Substitutions in a nanobody at a mixed nonpolar and charged helical site on a DUF4298 domain-containing protein

The target was a DUF4298 domain-containing protein from Chloroflexota, and the binder was a nanobody. The site posed a mixed chemical problem. Its helices presented a nonpolar surface built from Phe64, Met73, Phe76, Val83, Leu84, Tyr87 and Leu88, but charged residues of both signs surrounded it: Lys31, Arg38, Arg90 and Lys91 on one side of the ledger, Glu34, Glu65, Asp71 and Glu77 on the other. A binder therefore had to cover the nonpolar surface without burying unpaired charge. The structures and the outcomes below are all computed, not measured, and experiments might rank these variants differently.

Target sequence: MTTMAVYEALKNAFANEEQLEQSLSKLLRFKLDEHHLRLRQYESELAEFEDRYGMASDVMNEKFEAGELGDAMDFFEWSGLFVLSQYLRRKIERLEKGQ

Starting nanobody sequence, numbered sequentially along the chain: QVQLQESGGGLVQAGGSLRLSCTASGRTSGIYMVGWFRQAPGKEREFVATVNLFEDTTDYADSVKGRFTISRDNAKNTVYLQMNSLKPEDTAVYYCAAFVIIDEDLAEAEIYWGQGTQVTVSS

Predicted complex (target, then binder):
């Protein structure tokens, strides 16, 4: 079933456009809540690195990319997690602004 | 699943150049960060260069700045490391690594490593 066909079925399943909009808005909020929960998990993992090294993740990432840090395994993992968290944060921002 | 394959290593004299390739296969659309690392005998693996595929930014270890250049060819799913002005101290097994989003909905990622390619710089 195509996305358009699903959307047309949804329009026919509701009494009016307002009820459809309310239901779609609830689905969007549910997805945003899932993303916020995941972001908080990543922020907790980043905080563990931050505590271990006494450094903020954005400062670490600038230093890592400049080659100023010694333990490449931890810092590569930390950098990858930081980049992923920024990706998710931007995804959340785009979805929230589309409201 | 993503597989990474390094190539382009070999024997070269000091002052020479080599170009390494890291070619990705499998579910490559989720790759968002690629790095080059190296490990000489008896030493720990160290960072060489990285490219962030989200922002199209690159960075380098101080020991290779000005001599090495990381670049990419998205059509070939390949990241390159151009190594110029090579020194005996650059002798190592070179590895590529990639961060890959494996679940787009949950934004979950994993690290994949290649098997390495030997670079030997003779004086």
């Amino acid at each position: 079933m195509t996305t358009m066909a699903v959307y047309e079925a949804l329009k026919n399943a509701f009494a009016n456009e307002e009820q459809l909009e309310q239901s779609l808005s609830k689905l969007l909020r549910f997805k945003l809540d899932e993303h916020h929960l995941r972001l908080r998990q990543y922020e907790s993992e980043l905080a563990e690195f931050e505590d271990r090294y006494g450094m903020a993740s954005d400062v670490m990432n600038e230093k890592f990319e400049a080659g100023e840090l010694g333990d490449a395994m931890d810092f590569f993992e930390w950098s990858g997690l930081f980049v992923l968290s920024q990706y998710l944060r931007r995804k959340i921002e785009r979805l929230e602004k589309g409201q | 699943q993503v597989q990474l394959q390094e190539s382009g290593g070999g024997l070269v004299q000091a002052g020479g150049s080599l170009r390494l390739s890291c070619t990705a296969s499998g579910r490559t659309s989720g790759i968002y960060m690629v790095g080059w690392f190296r490990q000489a005998p008896g030493k720990e693996r160290e960072f060489v260069a990285t490219v962030n595929l989200f922002e199209d930014t690159t960075d380098y270890a101080d020991s290779v700045k000005g001599r090495f250049t990381i670049s990419r060819d998205n059509a070939k799913n390949t990241v390159y490391l151009q190594m110029n002005s090579l020194k005996p101290e650059d002798t190592a097994v070179y590895y590529c690594a990639a961060f890959v989003i494996i679940d787009e909905d949950l934004a979950e990622a994993e690290i994949y490593w290649g098997q390495g390619t030997q670079v030997t710089v003779s004086s």

In the starting model, the binder's Phe99 and Ile111 (CDR3) and Met33 (CDR1) packed against the target's Phe76, while Tyr32 (CDR1) lay on Val83 and Leu84 and its side chain hydrogen-bonded to the backbone of Gly80. Binder residues Glu55, Asp105 and Glu108 formed salt bridges with the target's Arg90, Lys31 and Arg38.

The first step made two CDR3 substitutions, E108R and I111L. In this variant, the binder's hold on the target was predicted to be stronger, and both substitutions were carried forward as the current lead. The contacts did not explain the gain. Glu108 had paired with the target's Arg38, whereas Arg108 packed on that residue with like charge nearby, and Leu111 touched Phe76 and Glu77 only lightly.

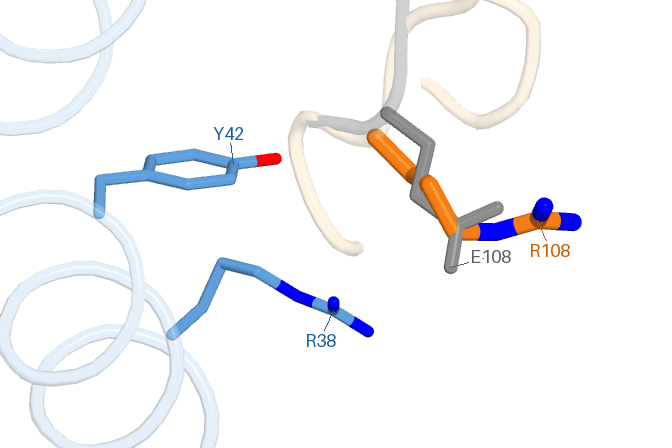
E108R beside the target's Arg38 and Tyr42, with the old side chain in gray, the new one in orange and the target's residues in blue. Each close-up shows one of several predicted models, with close polar atoms joined by dashes; a bond that most other predictions lack is treated as absent in the text.

The next step combined Y32F and M33I in CDR1 with A109L in CDR3. Predicted binding of the target after these substitutions deteriorated greatly, and the current lead stayed. In the lead, Tyr32 held Gly80, Val83 and Leu84, Met33 packed on Phe76 and Ser79, and Ala109 lay on Leu84. The variant had no reliable modelled placement, so its new contacts could not be read. The extra bulk of Leu109 may have been hard to accommodate, but the three changes cannot be separated.

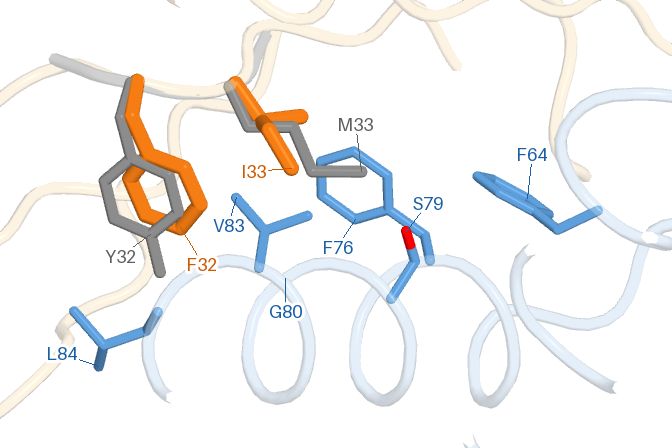
Y32F and M33I laid onto the earlier design's pose, near the target's Phe76, Ser79, Gly80, Val83 and Leu84.

Another step joined Y32V in CDR1 to A107D and L111Y in CDR3. According to the prediction, this variant bound the target far worse than the current lead, which was kept. Ala107 had packed on the target's Tyr87 and Leu88, with its backbone hydrogen-bonded to Tyr42. Asp107 would bring a negative charge to that largely nonpolar contact, a plausible cost, although the model again gave no dependable interface and all three positions had changed.

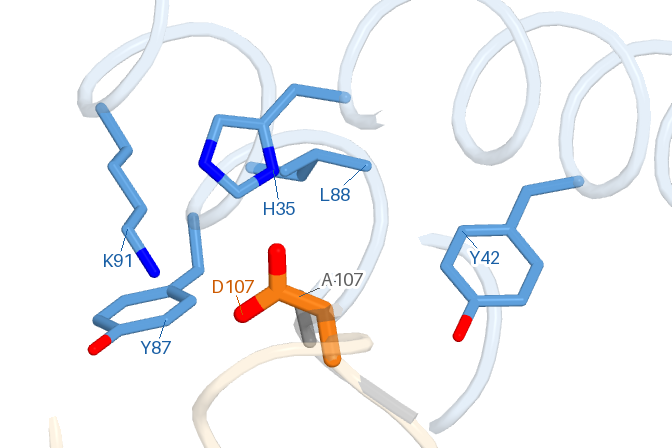
A107D near the target's Tyr42, Tyr87 and Leu88.

Four substitutions followed together: Y32M in CDR1, and F99L, L106I and A109S in CDR3. In this variant, the binder's predicted hold on the target was far weaker, and the lead was unchanged. Phe99 had packed on the target's Phe76, Glu77 and Gly80, and Leu106 on Glu34. Removing the aromatic rings at both 32 and 99 may have contributed, but with no trustworthy placement the share of each change remained unknown.

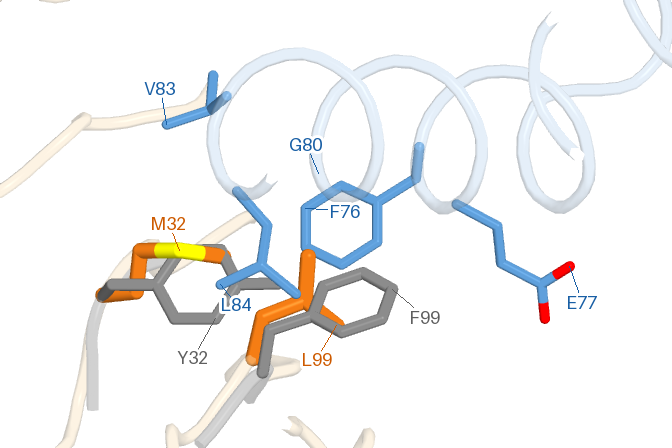
Y32M and F99L near the target's Phe76, Glu77, Gly80, Val83 and Leu84.

The following step tested M33L in CDR1 with F99W and E104D in CDR3. Predicted binding of the target after these substitutions remained comparable, so they were not carried forward. Leu33 kept the contacts of Met33 with Phe76 and Ser79. Trp99 kept those of Phe99, reached Leu81 and added a side-chain hydrogen bond to the backbone of Phe76. Asp104 kept its hydrogen bonds to Tyr87 and Lys91 and gained a salt bridge with Lys91. These apparent gains brought no clear predicted benefit.

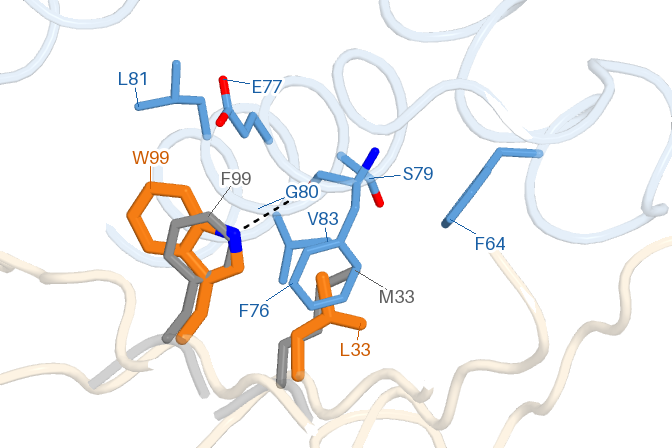
F99W and M33L near the target's Phe76, Glu77, Ser79, Gly80 and Leu81.

F99W then returned with L53F and T57S in CDR2 and A107V in CDR3. According to the prediction, this variant bound the target better than the current lead, and all four substitutions were carried forward. Trp99 again hydrogen-bonded to the backbone of Phe76. Val107 kept its backbone hydrogen bond to Tyr42 and its packing on Tyr87 and Leu88, and added Leu84. Phe53 made no steady contact, and Ser57 touched Glu65 as lightly as Thr57 had. The larger nonpolar side chain at 107 may have helped, but no single change can be credited.

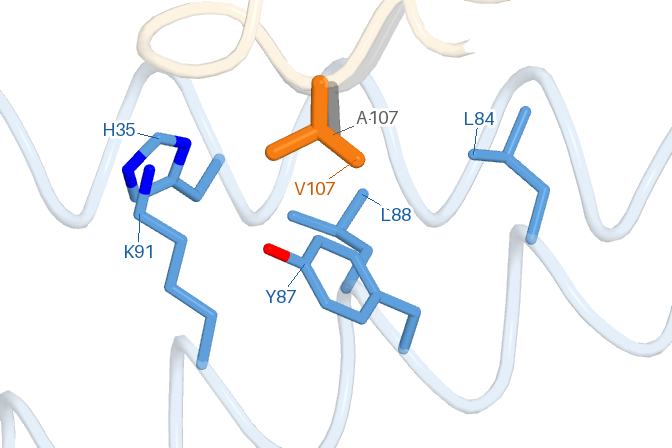
A107V near the target's Leu84, Tyr87 and Leu88.

Against this new lead, a step combined Y32E in CDR1, F54Y in CDR2 and V107A in CDR3. In this variant, the binder's predicted hold on the target was far weaker, and the lead stayed. Tyr32 had packed on Val83 and Leu84, and Phe54 on Val83 and Tyr87. A negative charge at 32 would suit that nonpolar surface poorly. V107A merely restored the residue of the earlier lead, so it seems a less likely cause, but the model had no settled interface to confirm this.

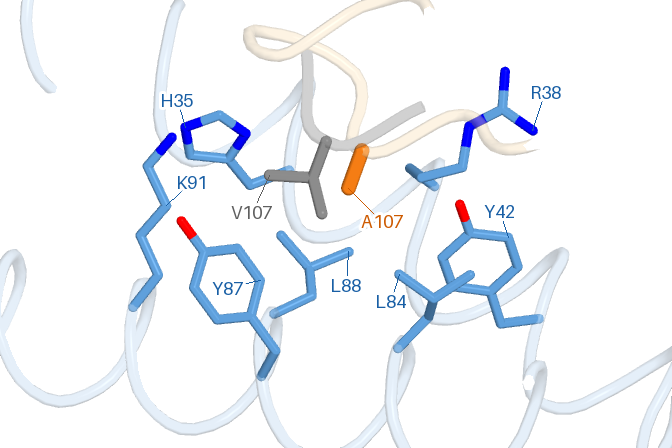
V107A near the target's Tyr42, Leu84, Tyr87 and Leu88.

Two CDR1 substitutions came next, Y32I and V34E. Predicted binding of the target after these changes deteriorated, and neither was kept. Ile32 still packed on Val83 and Leu84 but lost the side-chain hydrogen bond to Gly80's backbone. Residue 34 only grazed Phe76 before and after, though it now carried a charge. Binder residue Ile101 also lost its packing on Leu84 and Tyr87. Loss of the aromatic ring at 32 may have mattered, but V34E was not isolated.

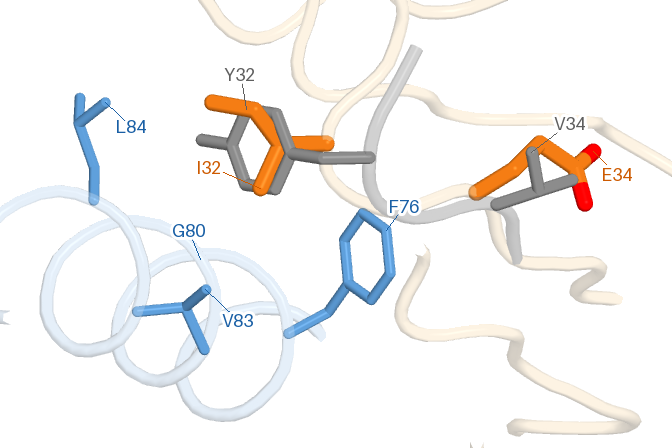
Y32I and V34E near the target's Phe76, Gly80, Val83 and Leu84.

The next pair was F54V in CDR2 and E104R in CDR3. According to the prediction, this variant bound the target no differently from the current lead, which remained in place. Val54 only brushed Val83 and lost Tyr87. Arg104 lost the side-chain contacts of Glu104 with Tyr87 but kept the backbone hydrogen bond to Lys91. New hydrogen bonds from binder residues Asn52 to Glu65 and Asp105 to Lys91 may have offset these losses.

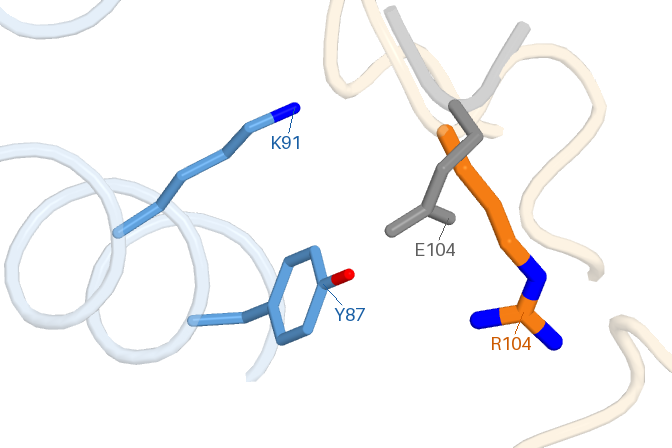
E104R near the target's Tyr87 and Lys91.

A further step made T58Y in CDR2 with D105N and R108K in CDR3. In this variant, the binder's predicted hold on the target was essentially unchanged, and the lead was retained. Tyr58 touched Glu65 as lightly as Thr58 had. Asn105 replaced a salt bridge to Lys31 with a backbone hydrogen bond to the same residue. Lys108 no longer lay close to Arg38, so less like-charge repulsion may have balanced the lost salt bridge.

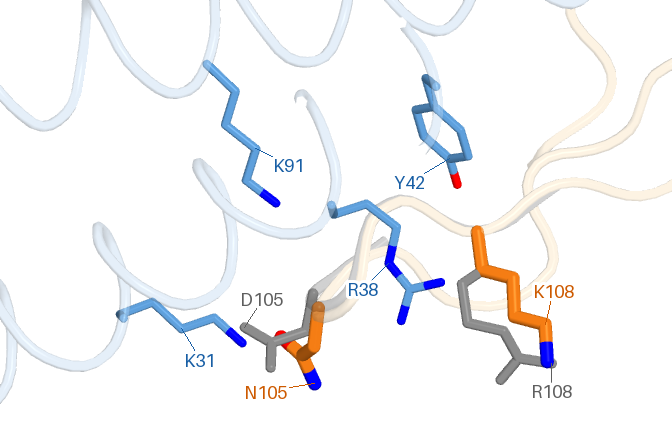
D105N and R108K near the target's Lys31, Arg38 and Tyr42.

Four changes were then combined: D59L in CDR2, and A97I, W99Y and L111R in CDR3. Predicted binding of the target after these substitutions deteriorated, and none was adopted. Leu59 packed on Phe64 but lost Asp59's hydrogen bond to the backbone of Gly67. Ile97 packed on Phe76, while Tyr99 kept the packing of Trp99 without its hydrogen bond. Arg111 exchanged packing on Phe76 for a salt bridge with Glu77, possibly a poor trade at a nonpolar contact, although four changes were mixed.

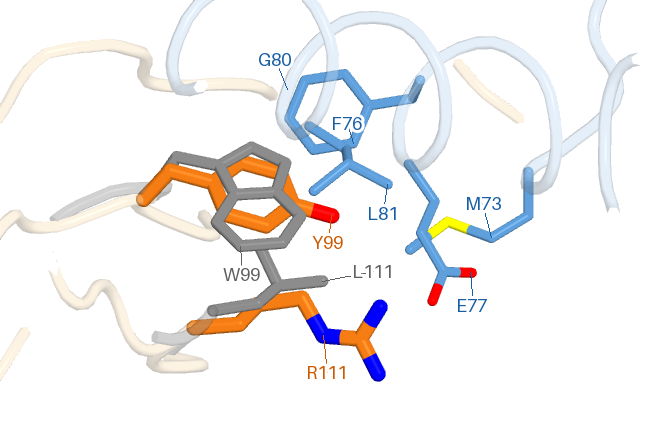
W99Y and L111R near the target's Met73, Phe76, Glu77 and Gly80.

The step after that paired V34A in CDR1 with E104D in CDR3. According to the prediction, this variant bound the target no differently from the current lead, so the lead did not change. Ala34 grazed Phe76 just as Val34 had. Asp104 kept the hydrogen bonds to Tyr87 and Lys91 but lost packing on Tyr87. Preserving the acidic group may explain why the shorter side chain was tolerated.

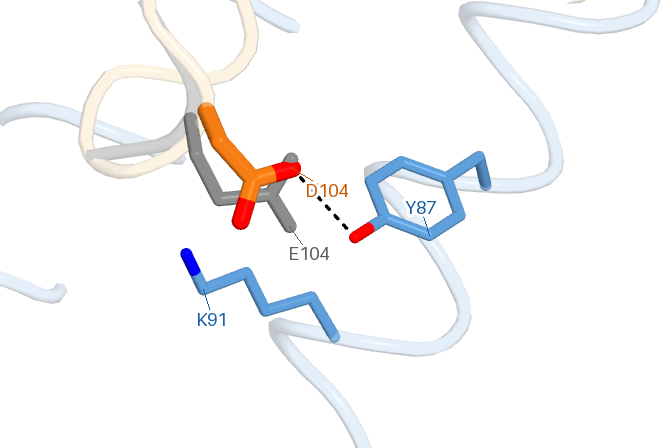
E104D near the target's Tyr87 and Lys91.

S29D, Y32F and M33L in CDR1 were next tried with I102V in CDR3. In this variant, the binder's predicted hold on the target was about the same, and the substitutions were not carried forward. Phe32 kept packing on Val83 and Leu84 but lost the hydrogen bond to Gly80. Leu33 kept Phe76 and lost Ser79. Positions 29 and 102 made no steady contact before or after. The retained aromatic ring at 32 may have preserved most of that residue's value.

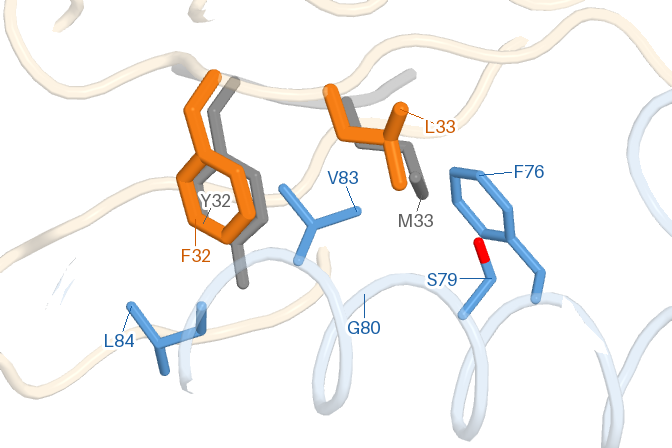
Y32F and M33L near the target's Phe76, Ser79, Gly80, Val83 and Leu84.

Another step brought together N52H and T58Y in CDR2 and V107L in CDR3. Predicted binding of the target after these substitutions deteriorated, and the lead was kept. His52 and Tyr58 made only slight contacts. Leu107 kept the backbone hydrogen bond to Tyr42 and packing on Tyr87 and Leu88, but exchanged Leu84 for Lys91. Binder residue Glu104 lost its contacts with Tyr87. Leucine may be slightly too large at 107, though N52H could also have contributed.

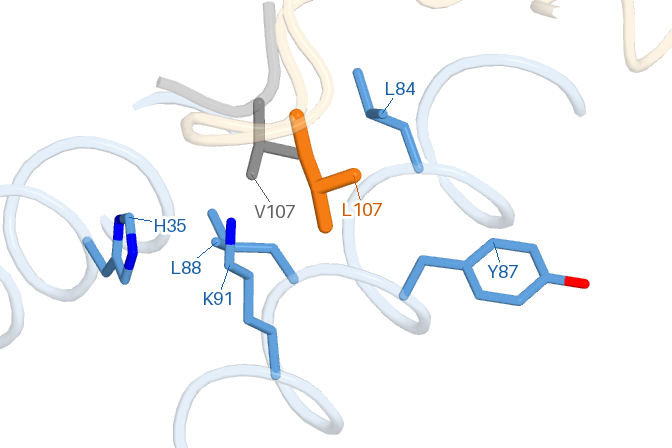
V107L near the target's Leu84, Tyr87, Leu88 and Lys91.

The next step joined I31P and M33L in CDR1 to L106G in CDR3. According to the prediction, this variant bound the target better than the current lead, and all three substitutions were carried forward. The direct contacts did not account for this: Pro31 made none that was steady, Leu33 kept Phe76 but lost Ser79, and Gly106 gave up a backbone hydrogen bond to Arg38. Elsewhere, the binder's framework residue Phe37 gained packing on Phe64 and Ala72, and Glu44 gained a hydrogen bond to the backbone of Asp71. The gain belongs to the combination.

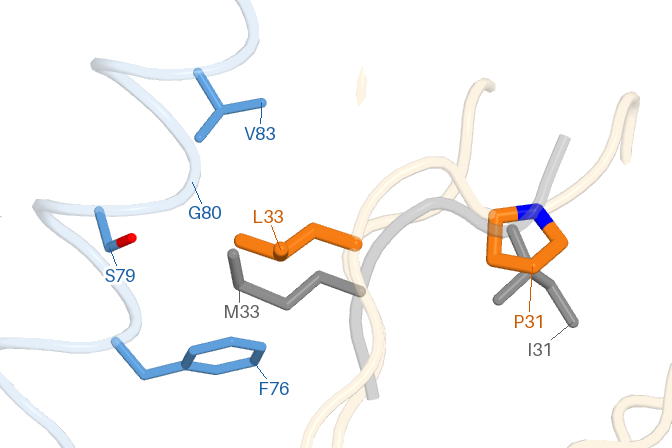
M33L and I31P near the target's Phe76, Ser79, Gly80 and Val83.

Two tyrosines were then introduced in CDR3, A97Y and L111Y. In this variant, the binder's predicted hold on the target was weaker, and the lead stayed. Tyr97 packed on Met73 as well as Phe76. Tyr111 gained a hydrogen bond to Glu77 but lost packing on Phe76, and the framework contacts of Glu44 with Asp71 and Phe47 with Phe64 disappeared. The added bulk may have disturbed the surrounding fit.

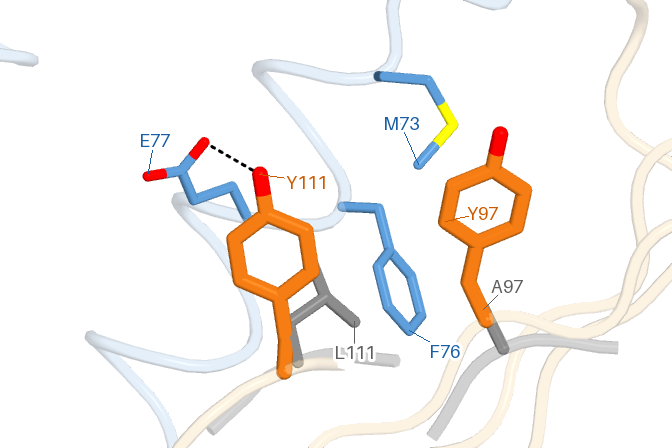
L111Y and A97Y near the target's Met73, Phe76 and Glu77.

A different CDR3 pair followed, A97E and G106F. Predicted binding of the target after these substitutions deteriorated, and neither was retained. Glu97 still packed on Phe76, and Phe106 packed on Tyr87, where Gly106 had made only slight contact. Framework contacts with Phe64, Gly67 and Asp71 were lost. Placing a charge against Phe76 may have been unfavorable, but G106F was not separated from it.

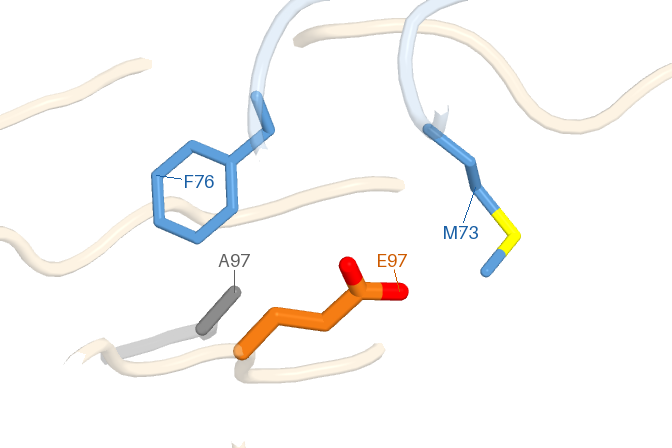
A97E near the target's Met73 and Phe76.

The next step combined Y32H in CDR1 with N52Y in CDR2. According to the prediction, this variant bound the target far worse than the current lead, which was kept. The contacts did not explain the size of the loss. His32 retained the hydrogen bond to Gly80 and the packing on Gly80, Val83 and Leu84, while Tyr52 gained packing on Glu65 and a hydrogen bond to Ser79.

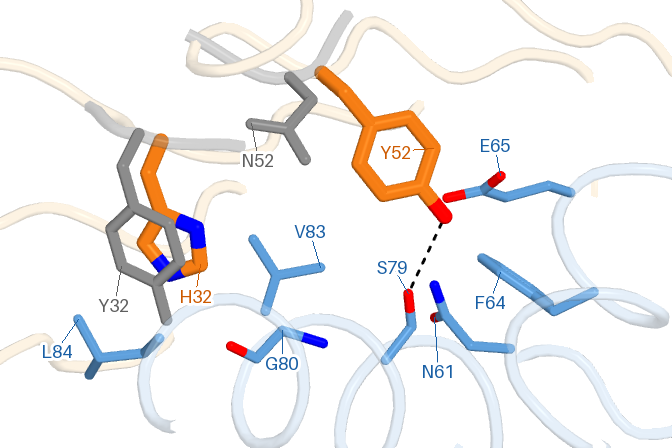
Y32H and N52Y near the target's Glu65, Ser79, Gly80, Val83 and Leu84.

The best design overall was therefore the lead established by I31P, M33L and L106G, which also carried E108R, I111L, L53F, T57S, F99W and A107V. It was predicted to bind far better than the starting nanobody.

Final nanobody sequence: QVQLQESGGGLVQAGGSLRLSCTASGRTSGPYLVGWFRQAPGKEREFVATVNFFEDSTDYADSVKGRFTISRDNAKNTVYLQMNSLKPEDTAVYYCAAWVIIDEDGVRAELYWGQGTQVTVSS

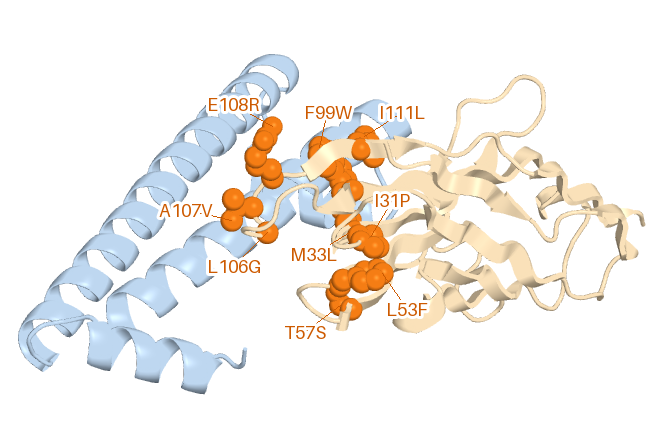
The whole final complex, with the target in pale blue, the binder in pale orange and the side chains that differ from the start as orange spheres.

Taken together, the predictions favor a binder that covers the target's nonpolar helical surface with well-fitted side chains and keeps charge at the edges. At position 32, they favor an aromatic residue, tyrosine or phenylalanine, against Val83 and Leu84. Variants with valine, methionine, isoleucine, glutamate or histidine there all fared worse, though always alongside other changes. Position 99 suits a large aromatic residue over Phe76, and tryptophan was present in both later leads. Position 33 accepts methionine or leucine.

At 107, a compact nonpolar residue is favored, with valine in the best design; aspartate and leucine appeared only in weaker variants. Leucine at 111 keeps contact with Phe76, whereas arginine and tyrosine gained polar contacts with Glu77 in variants that lost ground. Alanine is the safest choice at 97 and 109, since every variant that replaced it fared worse, again in combination.

The charged rim appears more forgiving. Glutamate, aspartate and arginine at 104 gave similar predictions, as did Asp105 with Arg108 and Asn105 with Lys108. The salt bridge from Glu55 to Arg90 was present at the start and the end, but was never tested by substitution. The main things to avoid are charge facing the nonpolar surface, added bulk where alanine already fits, and the assumption that one more hydrogen bond will repay lost packing.